# Changing a minibinder against a cyanobacterial aspartyl protease

The target is an aspartyl protease from Cyanophyceae. The site spans its arginine-rich N-terminus, a neighbouring threonine-rich surface and a group of leucines in and around a strand near its C-terminus.

Target sequence: MRRRTPDNEIGRILTTLTITNRLDEGLASRGVISPEQIRSVTLKNVLVDTGATTLCLPAETIAQLGLELLREVDVATATGIGKARIFQDAKISLLGREGTFECLELPGGQNPLLGVIPLEALGIELDLQNQQLVLLPISPTQTYLTILSVA

Starting binder, 64 residues: HESKEERAIRIADELMLRWLRENGIDEDVEVEMQPAISYDGSYYVVSYYIEDVNKVVDIQVSAQ

The two are predicted to dock like this:
Amino acid sequence: MRRRTPDNEIGRILTTLTITNRLDEGLASRGVISPEQIRSVTLKNVLVDTGATTLCLPAETIAQLGLELLREVDVATATGIGKARIFQDAKISLLGREGTFECLELPGGQNPLLGVIPLEALGIELDLQNQQLVLLPISPTQTYLTILSVA
Amino acid sequence: HESKEERAIRIADELMLRWLRENGIDEDVEVEMQPAISYDGSYYVVSYYIEDVNKVVDIQVSAQ
Repeated sequence: MRRRTPDNEIGRILTTLTITNRLDEGLASRGVISPEQIRSVTLKNVLVDTGATTLCLPAETIAQLGLELLREVDVATATGIGKARIFQDAKISLLGREGTFECLELPGGQNPLLGVIPLEALGIELDLQNQQLVLLPISPTQTYLTILSVA
Repeated sequence: HESKEERAIRIADELMLRWLRENGIDEDVEVEMQPAISYDGSYYVVSYYIEDVNKVVDIQVSAQ
């Protein structure tokens, strides 16, 4: 195999994140849709960012996943206060851990962001000096896993 | 002269190559690889993304 690594820099950690429509999974489990109809995307170059944001996804990714609009919010931008949309039911998988979160829609051209809320829920911290993700212990029923996972 | 991380990646690469063969994927496939370390430093999780088949494989290796 020919390996490559994310293009990390001092103070930046990039990762690959798998995102699945959790509502589709619920529908498939009830037989409403087939498992092949569950919408899922794997994104490269997701910036792991402790700047206190949620999960942030490009608009085209949200559309491809078919996530449902939850609400609109005000956000601070480089040009002042703008509007952004929040979508629901984004199930993310990273380093064998998973959780379902709301996500903020990003305009095009920005890297996806993995913010503090999902990082804390998955028990993942950043070591920016070594440009590395650090796995915290999960609850007593911990199953951080480590087995091959096939999508 | 091999670091703990380098050793963990070498072991994970061997397991990943076995996984590729068992799943009928050409072992000359391109993968994106990213290691992560446990908080107490006792193990690594090495994550492999195979874009051509859209699969993620996560392998845990002792940091011994």

Every structure and every effect on binding here is computed, not measured. Each design is made from, and compared with, the best so far, called the reference. Changes are always to binder residues.

## L17→I

Problem. Binder L17, in the helix, rests against target M1. What does L17→I do to the interaction?

Solution. Nothing notable; the predicted interaction holds, and the reference stays. Isoleucine also meets target M1, so either aliphatic shape appears to serve.

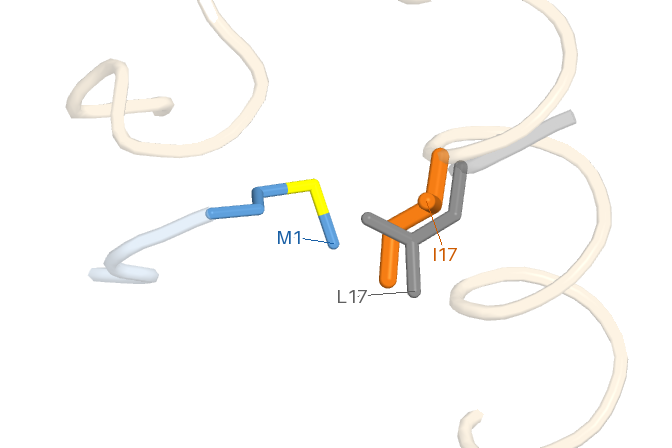
L17→I beside target M1, with the old side chain gray, the new one orange and the target blue. Throughout, dashed lines are the polar contacts of just the one model drawn; only those that persist from model to model count as bonds in the text.

## V45→F and Q60→N

Problem. Binder V45, in strand 2, lies against target L95 and L135, while Q60, in binder strand 3, has no lasting contact. Do V45→F and Q60→N compromise recognition?

Solution. Yes, predicted recognition suffers, and both are dropped. F45 adds target G96, and N60 grazes target L145 and I147. Elsewhere, binder E32 and Q34 gain new partners but leave target P6. The larger ring may displace the sheet, though neither change is isolated.

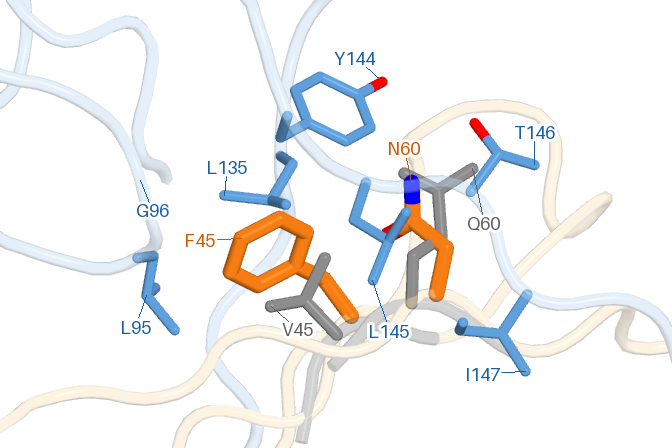
V45→F and Q60→N with target L95, G96, L135 and Y144 to I147.

## E5→L, M16→V and V29→Y

Problem. In the binder helix, E5 hydrogen-bonds to target Q132 and M16 touches target M1. Binder loop residue V29 pairs backbones with target R2. Is the E5→L, M16→V, V29→Y design worth pursuing?

Solution. No, it is predicted to bind far worse. No reliable pose emerges, so new contacts are unknown. A shorter residue at 16 and a bulky one at 29 could both spoil the fit around target M1.

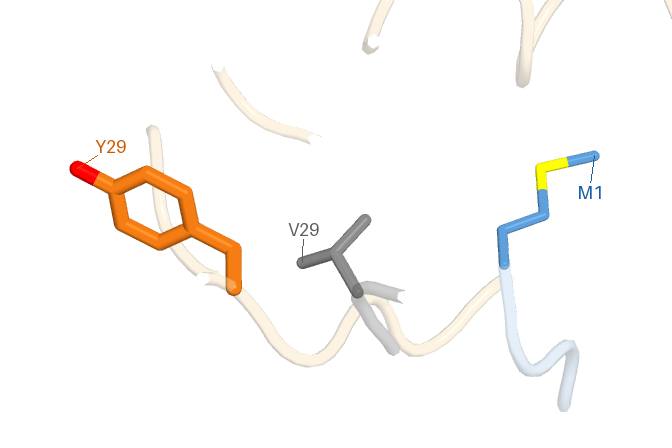
V29→Y near target M1, overlaid on the earlier pose.

## D58→N

Problem. Binder D58, in strand 3, touches target L95 and hydrogen-bonds to the backbone of target G96. How does D58→N affect the interaction?

Solution. It tightens the predicted interaction and gives a new reference. N58 keeps the leucine contact without the hydrogen bond. A neutral amide probably costs less than a carboxylate to shield from water beside a hydrophobic side chain.

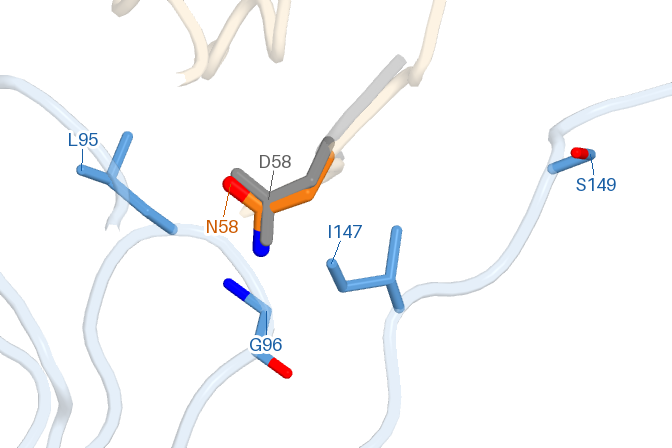
D58→N with target L95, G96, I147 and S149.

## D13→R and M33→D

Problem. Binder D13, in the helix, touches target M1 and salt-bridges target R3. Binder M33, in strand 1, lies against that arginine and pairs backbones with target R4. Do D13→R and M33→D compromise recognition?

Solution. Yes, predicted recognition falls sharply, and both are discarded. The binder cannot be placed with confidence. R13 would plausibly repel target R3, while D33 removes the nonpolar surface beside it.

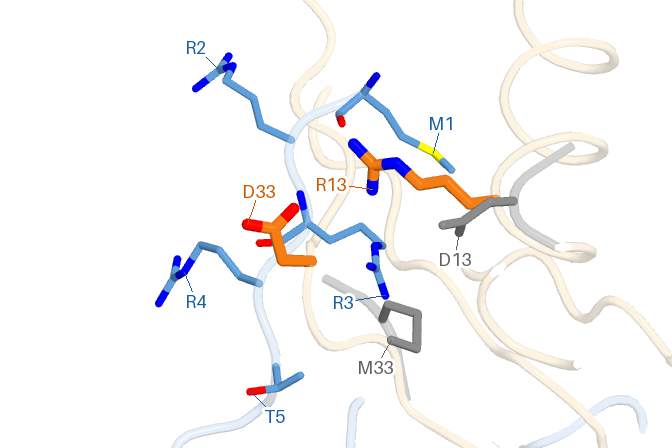
D13→R and M33→D with target M1 to T5, overlaid on the earlier pose.

## Y44→F

Problem. Binder Y44, in strand 2, only brushes target Q132. Is Y44→F worth pursuing for binding?

Solution. No, it is expected to bind far worse. F44 has no persistent contact, and the pose shifts. Binder D28 loses its salt bridge to target R2 and binder Q34 leaves target P6, although binder E51 gains a bridge to target R4. The tyrosine's own target contacts do not explain so large a loss.

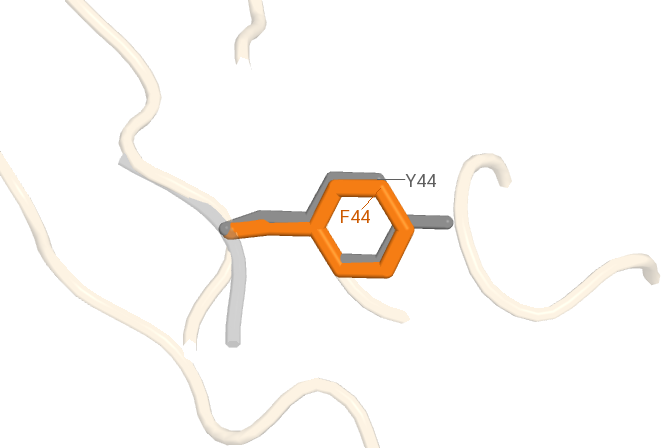
Y44→F, with the old binder overlaid on the new pose and no target residue near enough to draw.

## I11→R and E32→D

Problem. Binder I11, in the helix, has no regular target partner. Binder E32, in strand 1, touches target P6 and hydrogen-bonds to target T16. What do I11→R and E32→D do to the interaction?

Solution. They tighten it in the prediction, and both enter the reference. D32 trades the old contacts for salt bridges with target R4 and K44, and binder E51 also gains a bridge to that arginine. The shorter acid seems well placed between the two positive charges. R11 makes no stable contact but may contribute indirectly.

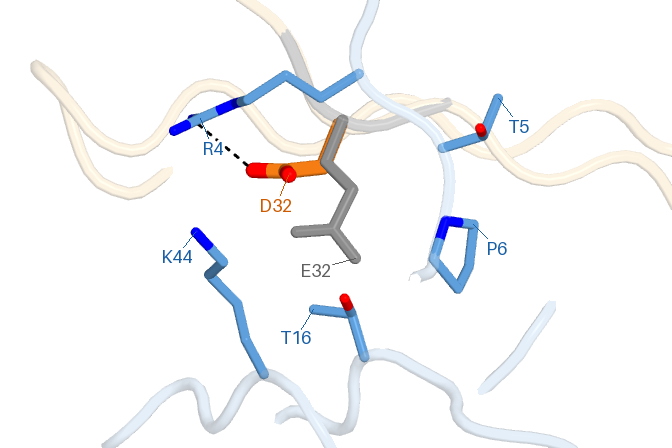
E32→D with target R4, T5, P6, T16 and K44.

## I37→V

Problem. Binder I37, in strand 1, pairs backbones with target L133 and L135. Does I37→V compromise recognition?

Solution. Yes, modelled recognition weakens, so isoleucine stays. Valine keeps the backbone bonds and adds contact with target Q132, which leaves the loss unexplained.

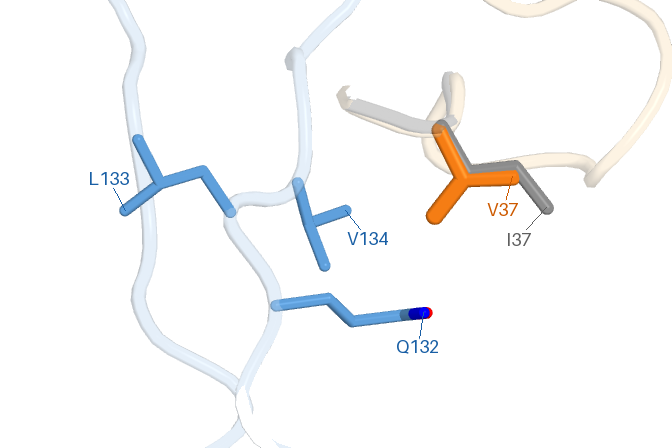
I37→V with target Q132, L133 and V134.

## E5→Q and I9→E

Problem. In the binder helix, E5 grazes target Q132 and I9 grazes target R3. Is the E5→Q, I9→E design worth pursuing?

Solution. No, it is predicted to bind worse. Q5 still brushes target Q132, and E9 forms a salt bridge with target R3. That arginine already has binder D13 as a partner, so another acid may add too little to offset losing the isoleucine or the charge at 5.

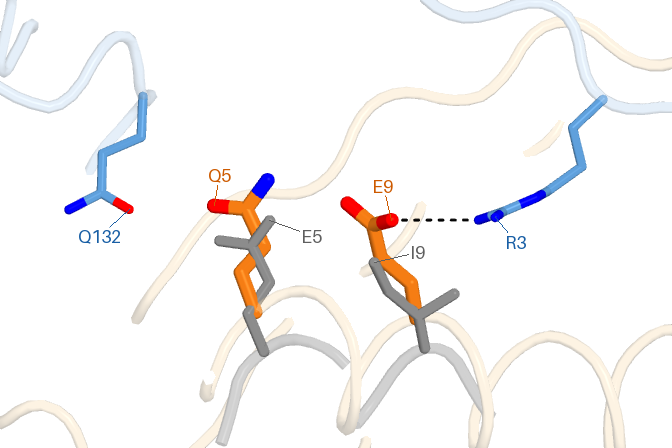
E5→Q and I9→E with target R3 and Q132.

## Y43→F and V45→F

Problem. In binder strand 2, Y43 skims target R97 and L135, and V45 sits against target L95 and L135. How do Y43→F and V45→F affect the interaction?

Solution. They loosen the predicted interaction and are dropped. F43 has no lasting contact, F45 adds target G96, and binder Q34 gives up its hydrogen bond to target L14 while reaching target L133. Both designs containing F45 disturb Q34 this way, suggesting crowding, though neither tests F45 alone.

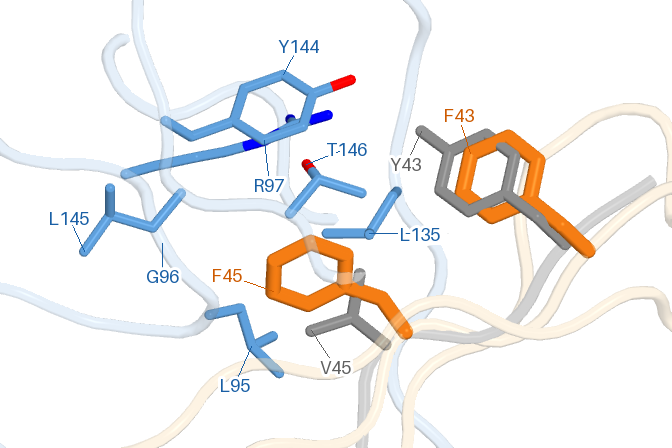
Y43→F and V45→F with target L95 to R97, L135 and Y144 to T146.

## D28→Q and V56→N

Problem. Binder loop residue D28 holds target R2 through a salt bridge and a backbone hydrogen bond. Binder V56, in strand 3, lightly touches target T18 and T42. Do D28→Q and V56→N compromise recognition?

Solution. Yes, predicted recognition declines, and neither is kept. Q28 merely grazes target M1 and R2. New hydrogen bonds, from N56 to target T18 and from binder N58 to target G96, probably fail to repay the lost charge pair.

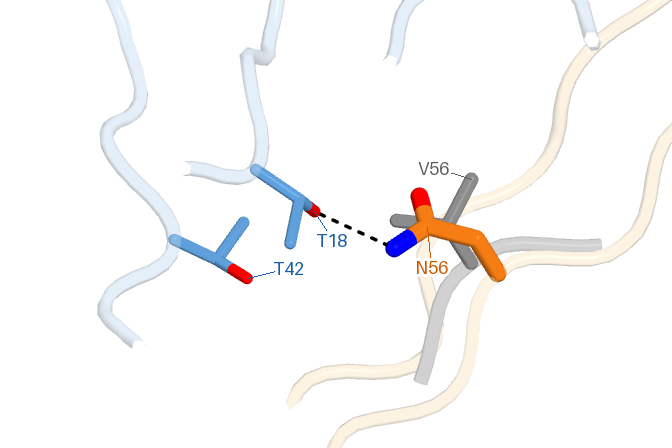
V56→N with target T18 and T42.

## L15→K, I37→V and Y49→F

Problem. Binder L15, in the helix, has no stable target contact. Binder I37 pairs with target L133 and L135, and binder Y49, in strand 2, covers target T16, T42 and K44. Is the L15→K, I37→V, Y49→F design worth pursuing?

Solution. Yes, it is predicted to bind better and becomes the reference. F49 covers the same residues, V37 adds target Q132, and K15 finds no partner. Binder E5 gains a hydrogen bond to target Q132, while binder N54 loses one to target T42. Since I37→V alone is unfavorable, the gain probably comes from the other changes or from the combination.

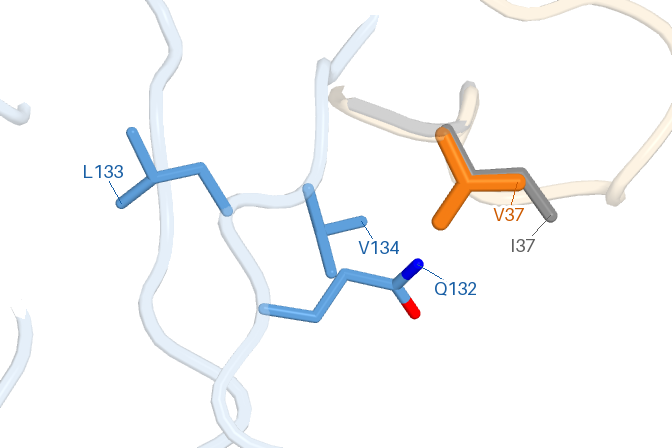
I37→V in this design, with target Q132, L133 and V134.

## L17→Y, Q34→E and F49→A

Problem. Binder L17 meets target M1, and binder F49 covers target T16, T42 and K44. Binder Q34, in strand 1, touches target P6 and hydrogen-bonds to target T15 and the L14 backbone. What do L17→Y, Q34→E and F49→A do to the interaction?

Solution. They greatly loosen the predicted interaction and are discarded. Without a dependable pose, each is suspect: tyrosine may crowd target M1, glutamate lacks the amide's hydrogen-bond donor, and alanine removes a broad packing surface.

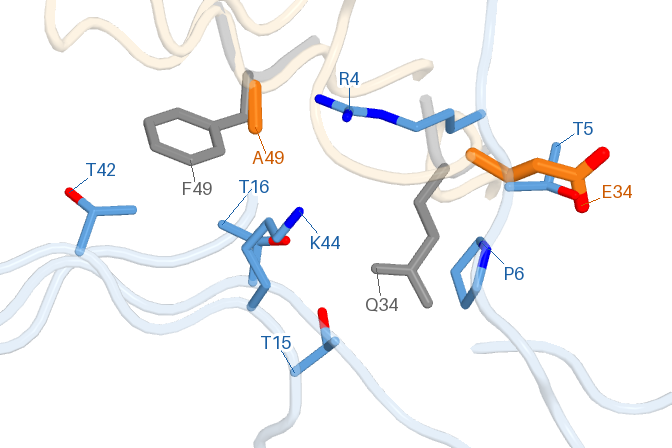
Q34→E and F49→A with target R4 to P6, T15, T16, T42 and K44, overlaid on the earlier pose.

## V29→I

Problem. Binder V29 pairs backbones with target R2. Does V29→I compromise recognition?

Solution. No, predicted recognition is essentially unaffected, and the reference stays. I29 keeps the same bond, which runs through the main chain and seems indifferent to an extra carbon.

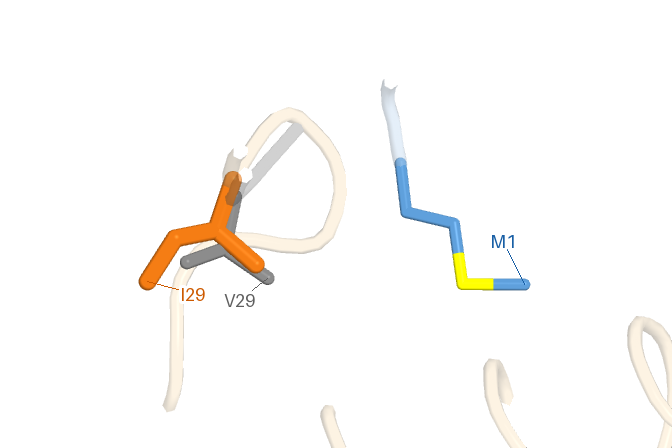
V29→I beside target M1.

## K15→L and N58→D

Problem. Binder K15 has no regular target partner, and binder N58 touches target L95. Is the K15→L, N58→D design worth pursuing?

Solution. No, it is expected to bind worse. L15 makes no lasting contact, while D58 recovers its hydrogen bond to the backbone of target G96. Together with D58→N alone, this suggests neutrality matters more here than that bond, although position 15 may contribute.

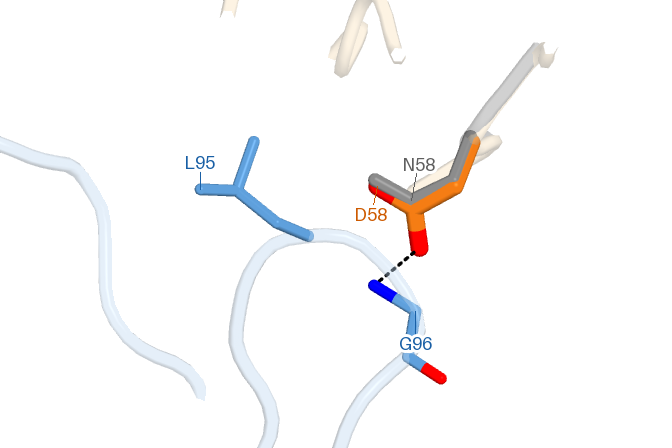
N58→D with target L95 and G96.

## D32→N and Q34→R

Problem. Binder D32 salt-bridges target R4 and K44, and binder Q34 engages target P6, L14 and T15. How do D32→N and Q34→R affect the interaction?

Solution. The modelled interaction loosens severely, and both are dropped. No trustworthy pose remains. Removing an acid and adding a long cation probably works against this positively charged part of the target.

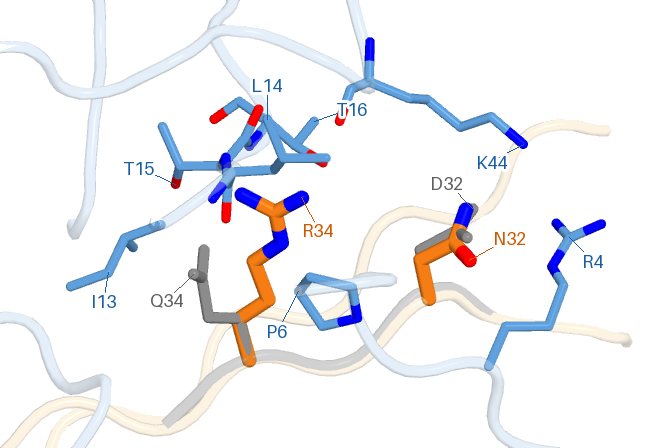
D32→N and Q34→R with target R4, P6, I13 to T16 and K44, overlaid on the earlier pose.

## V31→A and V45→Y

Problem. Binder V31, in strand 1, nestles against target M1 and R3 and pairs backbones with target R2 and R4. Binder V45 meets target L95 and L135. Do V31→A and V45→Y compromise recognition?

Solution. Yes, predicted recognition is badly compromised, and neither is kept. The binder's placement is uncertain. Alanine offers less packing and favors strands less, while tyrosine may crowd the leucines, as suspected for phenylalanine.

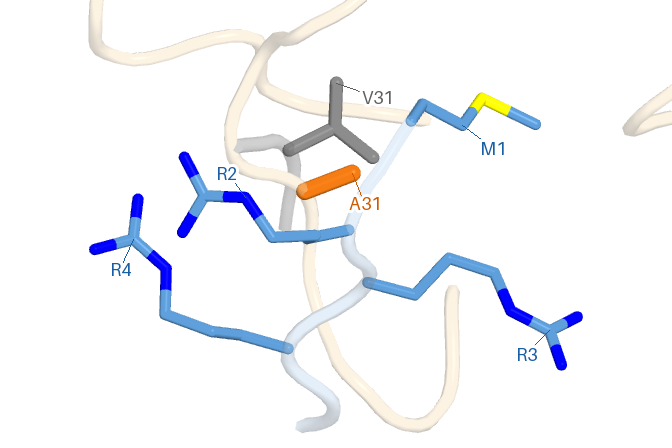
V31→A with target M1 to R4, overlaid on the earlier pose.

## E30→L and D32→E

Problem. In binder strand 1, E30 and D32 both salt-bridge target R4, and D32 also bridges target K44. Is the E30→L, D32→E design worth pursuing?

Solution. No, it is predicted to bind far worse, with no reliable pose. Earlier designs dock with E32, so the lost charge at 30 is the likelier cause, though it is not tested alone.

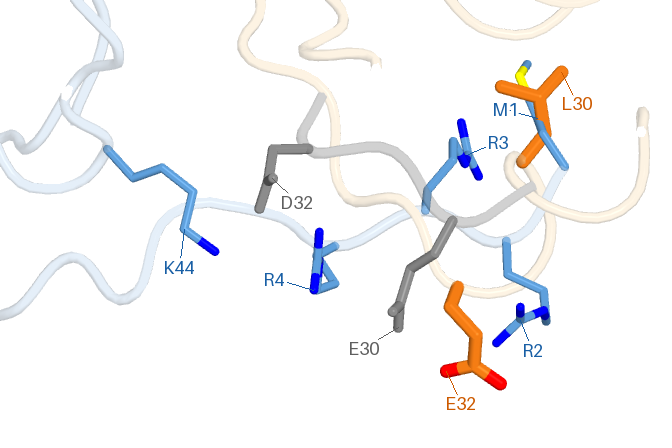
E30→L and D32→E with target M1 to R4 and K44, overlaid on the earlier pose.

## E27→R and V37→I

Problem. Binder loop residue E27 pairs backbones with target M1. Binder V37 touches target Q132 and pairs with target L133 and L135. What do E27→R and V37→I do to the interaction?

Solution. Nothing notable; the predicted interaction holds, and the reference stays. R27 lets go, but binder D28 now hydrogen-bonds to the backbone of target M1, perhaps compensating. I37 keeps its backbone pairing, though it and binder E5 lose their contacts with target Q132.

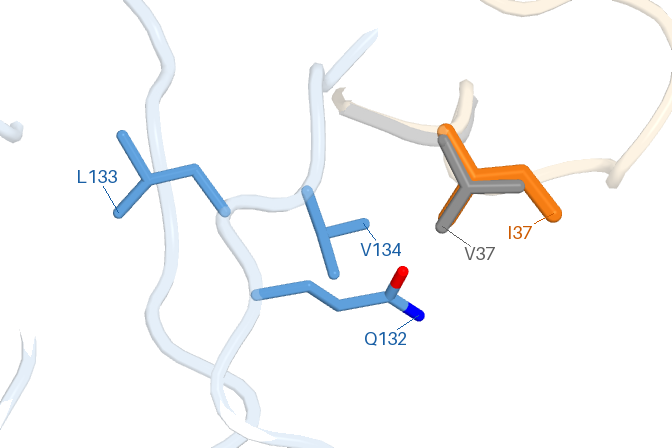
V37→I with target Q132, L133 and V134.

## What the target wants

The best design carries I11→R, L15→K, E32→D, I37→V, Y49→F and D58→N. It has a confidently modelled interface and is predicted to bind far better than the start.

Final sequence: HESKEERAIRRADEKMLRWLRENGIDEDVEVDMQPAVSYDGSYYVVSYFIEDVNKVVNIQVSAQ

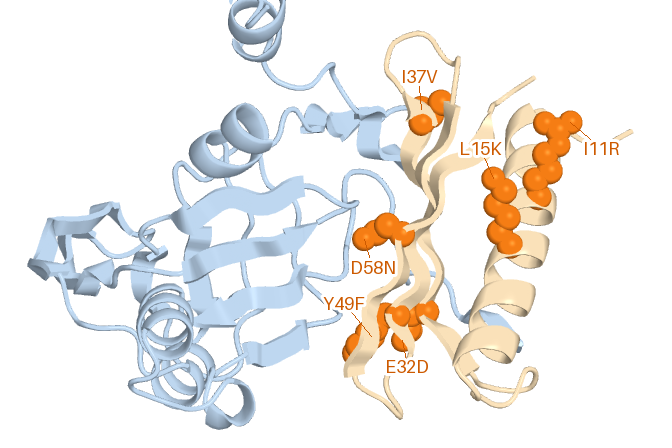
The final complex, target pale blue and binder pale orange, with side chains that differ from the start as orange spheres.

The predictions favor a binder that pairs backbones with two target segments: binder 27 to 33 along target M1 to R4, and binder 37 and 39 along target L133 to L135. They favor acids at binder 13, 28, 30, 32 and 51 facing target R2, R3, R4 and K44, and nonpolar side chains at binder 16, 17, 20 and 31 around target M1. Elsewhere on the binder, they favor glutamine at 34, tyrosine at 44, a compact valine at 45, an aromatic ring at 49 and a neutral amide at 58. Isoleucine is tolerated at 17 and 29, and the choice between isoleucine and valine at 37 may depend on context.

The predictions disfavor removing acids or adding positive side chains that face the target's arginines, placing rings at binder 45, and shrinking the residues that supply packing. Most of these preferences are inferred from grouped changes, whereas those at 44 and 58 rest on single ones. An added hydrogen bond or salt bridge does not by itself ensure better predicted binding.